The starting design was a nanobody of 120 residues, directed against a universal stress protein from Flavobacteriaceae.

Target: METKKVLIPTDFSVKSLELVRKTIEGSEKGALEIVLLHGVYLSNSITDLLFFSKTRMIKELQTDEFTEAINVLRNKYPIKLDSLHVDLITSKNKAYFMNYVEAARIDEIVVPQKDFLDFKKVKGFNTLPLFGACGIPCTYLDFEGQMEGTEMGKAQFANVFLTGIK

Starting nanobody: QVQLQESGGGLVQPGGSLRLSCAASGSISSINIRGWYRQAPGKQREQVATINIDDRTEYADSVKGRFTISRDNAKNTVYLQMNSLKPEDTAVYYCNALFWESHFRLSLSWGQGTQVTVSS

Structure prediction before any mutation:
Amino acid sequence: METKKVLIPTDFSVKSLELVRKTIEGSEKGALEIVLLHGVYLSNSITDLLFFSKTRMIKELQTDEFTEAINVLRNKYPIKLDSLHVDLITSKNKAYFMNYVEAARIDEIVVPQKDFLDFKKVKGFNTLPLFGACGIPCTYLDFEGQMEGTEMGKAQFANVFLTGIK
Amino acid sequence: QVQLQESGGGLVQPGGSLRLSCAASGSISSINIRGWYRQAPGKQREQVATINIDDRTEYADSVKGRFTISRDNAKNTVYLQMNSLKPEDTAVYYCNALFWESHFRLSLSWGQGTQVTVSS
């Protein structure tokens, strides 16, 4: 009945969307609202920031492959996945993050295994240290050997989800 | 919305010091950058100093070594310590704050300004 809002970190890789799939498949009841979170530092120039658009930056960071993989997720889970969108945080400041999760009404945070995501590849920062200190329940996910060292393309992602490959 | 109030301006002799204060109220947890700007008569408003949420600071070349921006989070106040003041520092000083008005929009609020006059 009630939807649950889940914060899931992303590095904009197709691989990172396995966190979404596993969260959906492991969820008991109700629909999920998913926020895919990435951390970026902003310019220190107020002039530059007056023209900042979070939407534009998210579009610049999303590849066509990532976007299509999101569409695969929406198509596979039309009822369970109530919404999925990408958002940015712009500082490692703990008070800022706590205010963000409160304002966004986050119910749960998914934490992947160390090194599952590569934040530096997309010029982001590691958001994981923020998650443990904010008082929101964390769910830890581990992908034992399955996704190791492999960049997943759109076709592979769709194949995994649509065919049920284990 | 963020509301800002400056104080601490006044008349000072060359070589003197002043400390300006800028108190913030409203949606203060959403503030990303706070700054000090100044406008002398007949001139455009110029950046003096900024401090962001991560305590990174920037200064105009004309004030480096003489001015210091700082923050007191308990009072939600940003300060501009101005030392070794020169007649050229005479201006109306404004503080501002860049803040998240919504999930997707940064907005800028300004204070009303405080006069600083450096003359003998």

Residues are numbered sequentially along each chain, not by an antibody convention. Every structure and every effect on binding described here was predicted by computer, and none was measured.

The nanobody sat on the target with all three CDRs. CDR3 laid Leu98, Trp100, Leu106 and Leu108 against a hydrophobic stretch of the target made of Ile46, Leu49, Leu50 and Phe52, while its His103 and Phe104 reached target Lys54. In CDR2, Asn52 and Asp54 hydrogen-bonded to target Asn44 and Ser91, respectively. CDR1 touched target Asn44, Ile46 and Asn99, and framework Tyr37 rested on target Ile46. Each step mutated the template, meaning the best design up to that point, and was compared with it.

The first step was H103E, in CDR3. The histidine had lain against target Tyr100 and made a backbone hydrogen bond with target Lys54. The variant was predicted to be the weaker binder, and the template was kept. No reliable pose emerged, so any explanation is tentative, but a glutamate here might have been repelled by nearby target Asp87.

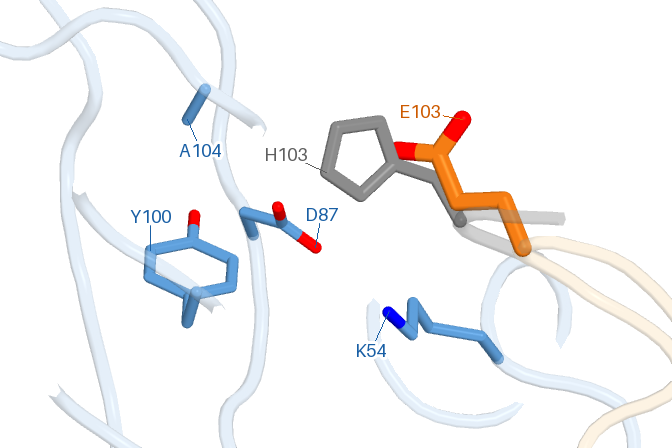
H103E is shown with target Lys54, Asp87, Tyr100 and Ala104, with the old side chain in gray, the new one in orange and target residues in blue. These views use one predicted model apiece and draw its polar contacts as dashes; the text follows the consensus of the predictions, so the two can differ.

Step two was L98F, near the base of CDR3, where the leucine had touched only target Leu49. The predicted outcome was a gain, and the variant became the template. Phenylalanine reached target Ile46 and Leu50 as well as Leu49, so the larger ring probably covered more of this nonpolar helical surface. Nearby, binder Thr50 gained a hydrogen bond to target Asn44, while binder Ile33 and Leu108 lost touch with target Ile46.

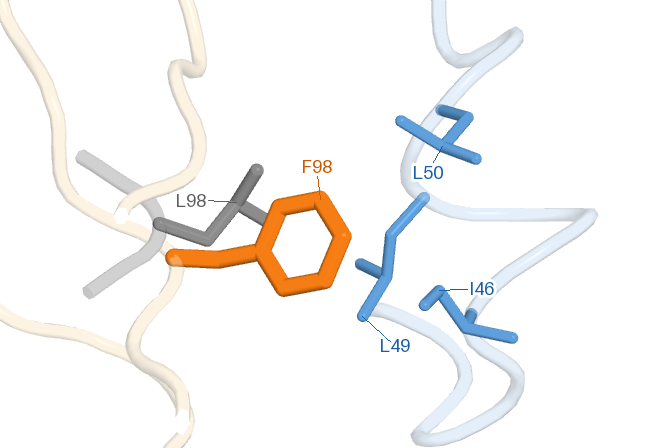
L98F is shown with target Ile46, Leu49 and Leu50.

Step three, L106F, made the same exchange farther along CDR3, at a leucine that now lay against target Leu49. Binding was expected to be far weaker than the template's, and the mutation was dropped. The variant could not be placed on the target with confidence. Presumably this site had too little room for a rigid aromatic ring.

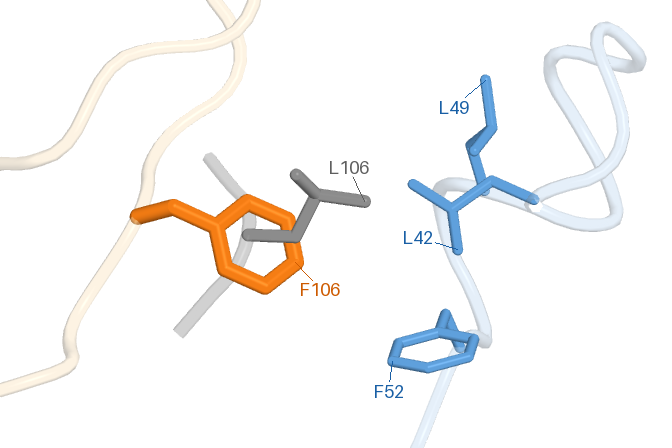
L106F, laid onto the template's pose, is shown with target Leu42, Leu49 and Phe52.

Step four was R56K+F104L. In CDR2, Arg56 had touched target Tyr41 and made a backbone hydrogen bond with target Asn44; in CDR3, Phe104 had leaned on target Lys54. The predicted verdict was an equivalent binder, so the template stayed. Lys56 only grazed target Asn44, and Leu104 only grazed target Lys54. Losing these contacts at no evident cost suggested that neither old side chain contributed much, though the two effects could not be separated.

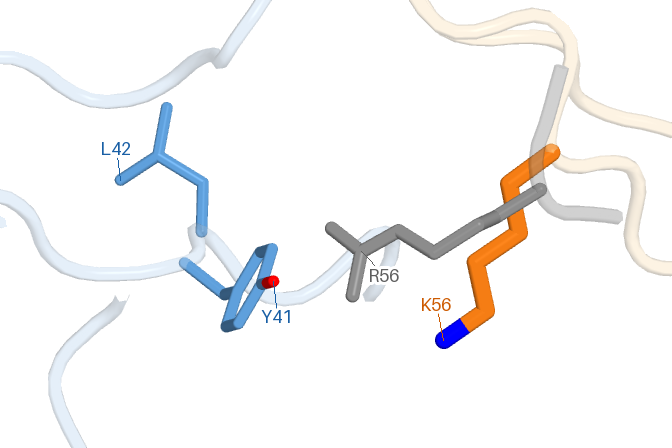
R56K is shown with target Tyr41 and Leu42.

Step five was F104D, again replacing the ring that leaned on target Lys54. Binding was presumably enhanced, and this variant became the template. Aspartate hydrogen-bonded to target Ser53 and Thr55 and to the backbone of target Lys54 and Thr55, and its own backbone bonded to that of Lys54. Binder Arg105 also gained a hydrogen bond to the backbone of target Leu50. Those three consecutive target residues lie where a loop enters a helix. Such places often expose backbone NH groups, and a short carboxylate likely satisfied these and the neighboring hydroxyls as a phenyl ring could not.

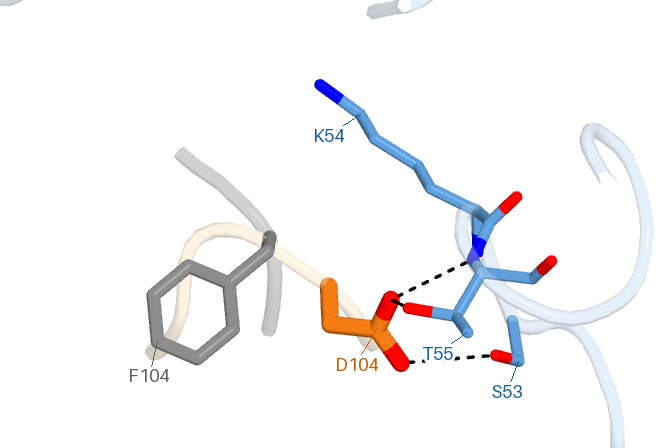
F104D is shown with target Ser53, Lys54 and Thr55.

Step six was E58N+F98I. Glu58, in CDR2, had rested on target Asn44, and Phe98 had spanned target Ile46, Leu49 and Leu50. The variant was modelled as the weaker binder and was set aside. Asn58 hardly reached target Asn44, and Ile98 kept target Ile46 and Leu49 but lost Leu50. The hydrogen bond from binder Thr50 to target Asn44 also disappeared. Thinner contact at either site could have been responsible.

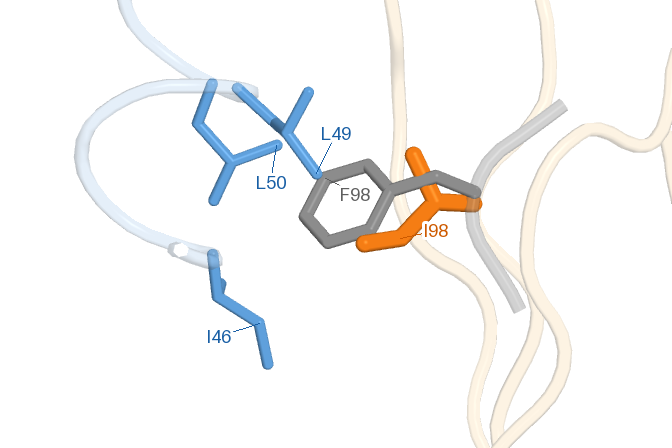
F98I is shown with target Ile46, Leu49 and Leu50.

Step seven was N52T+R105L. Asn52, in CDR2, by then only brushed target Asn44, while Arg105, in CDR3, hydrogen-bonded to the backbone of target Leu50. The computed outcome was a loss, leaving the template unchanged. Thr52 remained marginal, and Leu105 settled against target Ser53 without the hydrogen bond. Binder Ile53 also lost target Ser91 and Tyr96, although new hydrogen bonds formed elsewhere. Removing the arginine's bond may have mattered, but neither mutation was tried alone.

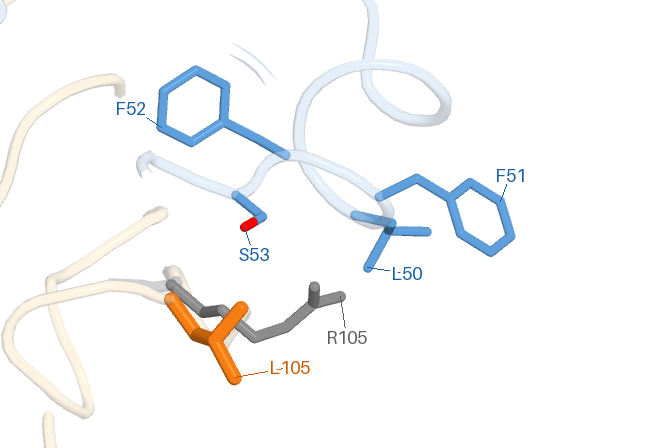
R105L is shown with target Leu50, Phe51, Phe52 and Ser53.

Step eight was L108R, at a CDR3 leucine that lay on target Ile46 and Leu50. Binding was expected to be much weaker, and the template stood. Arginine kept the contact with target Leu50 but lost Ile46. The likely cost was placing a charge on a greasy surface, which offers no partner to replace the water it gives up.

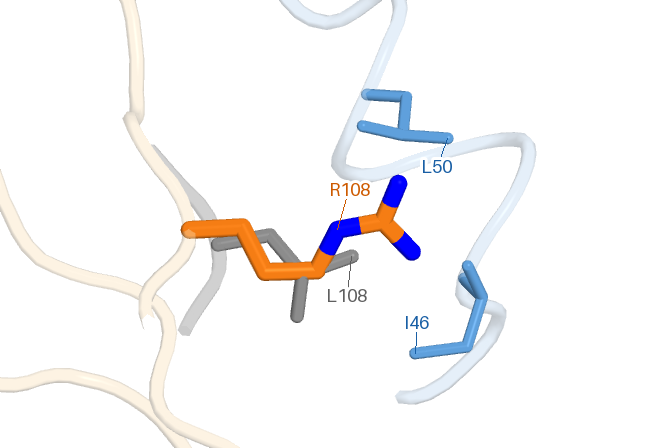
L108R is shown with target Ile46 and Leu50.

Step nine was N32Y+F98V. Asn32, in CDR1, had touched target Leu42, and Phe98 still covered target Ile46, Leu49 and Leu50. The predicted verdict was an improved binder, and both mutations entered the template. Tyr32 packed against target Leu42 and Leu49 and hydrogen-bonded to the backbone of Leu42, which binder Trp100 now reached too. Val98 touched only target Leu49. Tyrosine offers both a ring for leucines and a hydroxyl for backbone, so it may have made up for the smaller residue at 98, or used room that valine freed. The pair alone could not show which mutation helped.

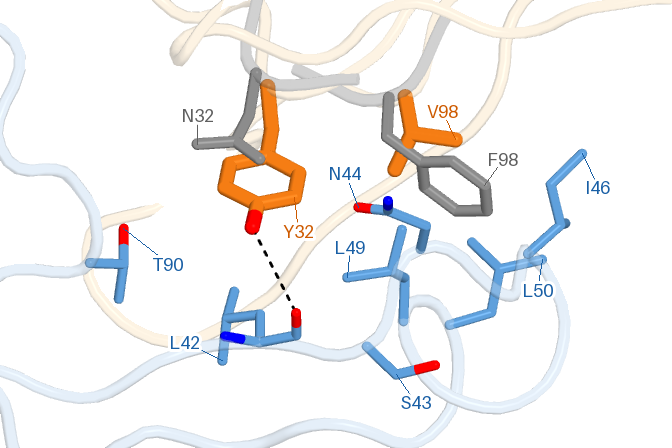
N32Y+F98V is shown with target Leu42, Ser43, Asn44, Ile46, Leu49, Leu50 and Thr90.

Step ten was D104S, at the aspartate bonded to target Ser53, Lys54 and Thr55. Binding was presumably reduced, and aspartate was retained. Serine kept only the backbone-to-backbone hydrogen bond with target Lys54. Being small and polar was apparently not enough, since one neutral hydroxyl could not reproduce the carboxylate's network.

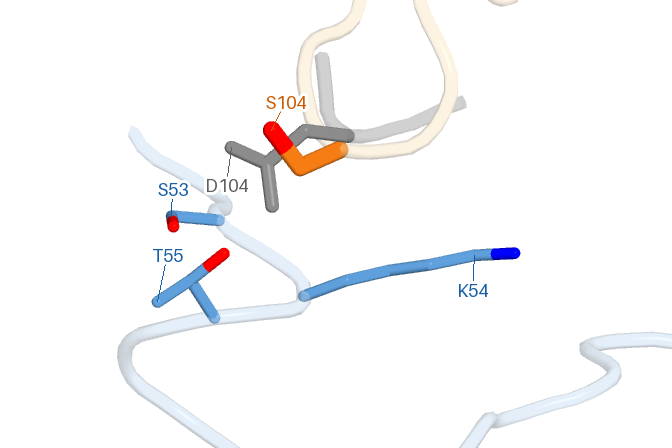
D104S is shown with target Ser53, Lys54 and Thr55.

Step eleven was Y32R+D54L. Tyr32 had engaged target Leu42 and Leu49, and Asp54, in CDR2, had hydrogen-bonded to target Ser91 and the backbone of target Lys92 and Asn93. The variant was predicted to be by far the weaker binder and was discarded. It had no trustworthy pose. It brought a charge toward leucines and a hydrocarbon toward a polar loop, and either mismatch might have sufficed.

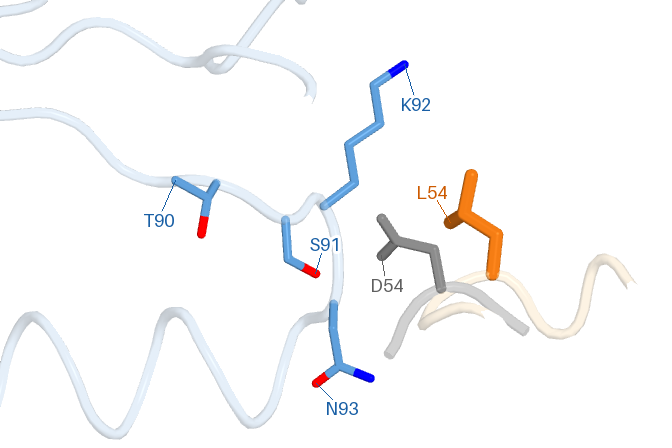
D54L, laid onto the template's pose, is shown with target Thr90, Ser91, Lys92 and Asn93.

Step twelve was L106I, at the leucine now touching target Leu49 and Phe52. The computed outcome was a large loss, and leucine stayed. Isoleucine touched the same two residues, so its own contacts did not explain the result. Binder Tyr32, however, shifted toward target Thr90, losing Leu49 and its hydrogen bond to Leu42. Together with L106F, this suggested a site sensitive to shape, where even branching nearer the backbone could disturb the neighbors.

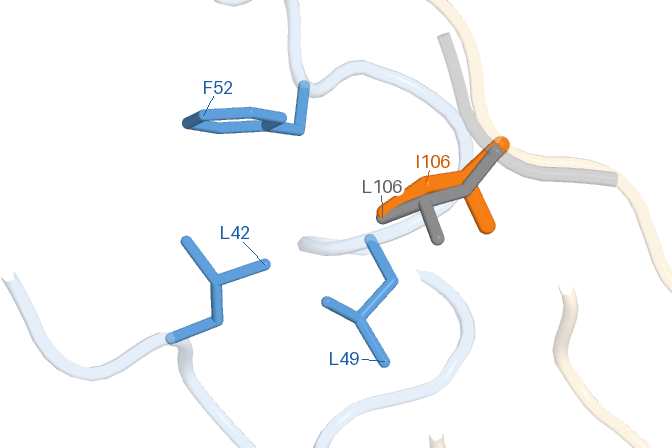
L106I is shown with target Leu42, Leu49 and Phe52.

Step thirteen was I33L+D104L. Ile33, in CDR1, had rested on target Asn44, and Asp104 had held its network with target Ser53, Lys54 and Thr55. Binding was expected to fall far below the template's, so neither mutation was kept. Leu33 added a contact with target Leu49, but Leu104 merely leaned on target Lys54, and binder Glu58 lost a hydrogen bond to target Asn44. The missing aspartate network was a plausible cause, consistent with D104S, though I33L could have contributed.

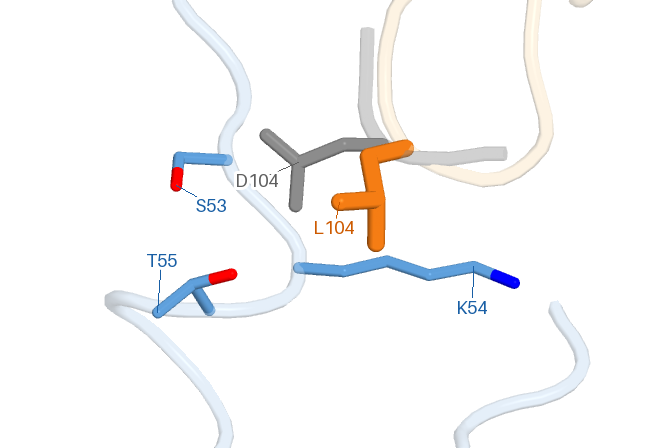
D104L is shown with target Ser53, Lys54 and Thr55.

Step fourteen was D104Q, replacing the same hydrogen-bonded aspartate on its own. Binding was presumably much reduced, and the template was unchanged. Glutamine lay against target Lys54 with none of the aspartate's hydrogen bonds, and binder His103 lost a hydrogen bond to target Asp87. The longer, neutral amide seemed to have neither the reach nor the charge that suited this site.

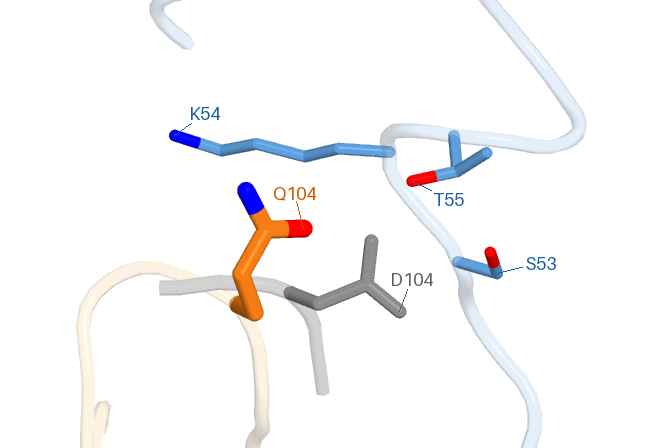
D104Q is shown with target Ser53, Lys54 and Thr55.

Step fifteen was Y32S, at the tyrosine that packed against target Leu42 and Leu49 and bonded to the Leu42 backbone. The variant was modelled as the weaker binder, and tyrosine was kept. Serine scarcely reached target Leu42. This single mutation supported a real contribution from Tyr32: a hydroxyl without the ring was apparently too short to make either kind of contact.

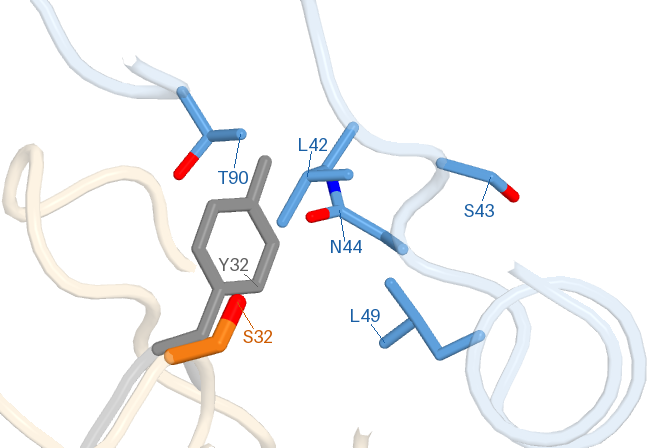
Y32S is shown with target Leu42, Ser43, Asn44, Leu49 and Thr90.

The best design overall came from step nine and differed from the start by N32Y+L98V+F104D. It was predicted to bind far better than the starting nanobody, with a confidently modelled interface.

Best design: QVQLQESGGGLVQPGGSLRLSCAASGSISSIYIRGWYRQAPGKQREQVATINIDDRTEYADSVKGRFTISRDNAKNTVYLQMNSLKPEDTAVYYCNAVFWESHDRLSLSWGQGTQVTVSS

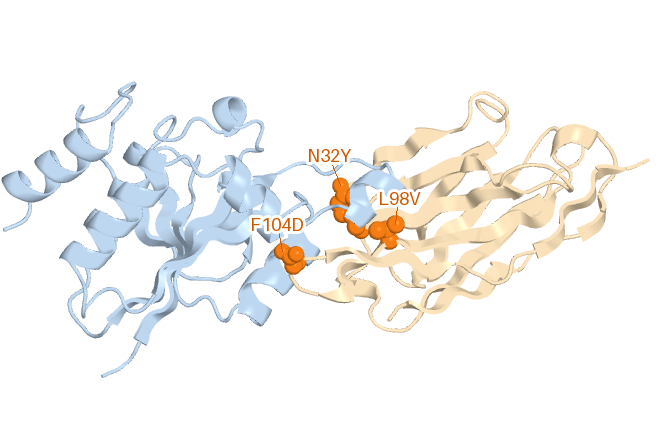
The whole final complex is shown with the target in pale blue, the binder in pale orange and the side chains that differ from the start as orange spheres.

For this target, the predictions favored nonpolar cover over Leu42, Ile46, Leu49, Leu50 and Phe52. The binder supplied it with tyrosine at 32, which also bonded to target backbone, and leucines at 106 and 108, supported by Tyr37 and Trp100, which were never varied. Binder position 98 suited more than one hydrophobic residue: phenylalanine was favored over leucine, and valine served alongside Tyr32.

At the polar edges, the predictions favored aspartate at binder position 104, facing target Ser53, Lys54 and Thr55, over every alternative tried. Binder Asp54 bonded similarly to target Ser91, Lys92 and Asn93, though its value was never isolated. They argued against glutamate at binder position 103, arginine at 108, serine at 32, and phenylalanine or isoleucine in place of Leu106.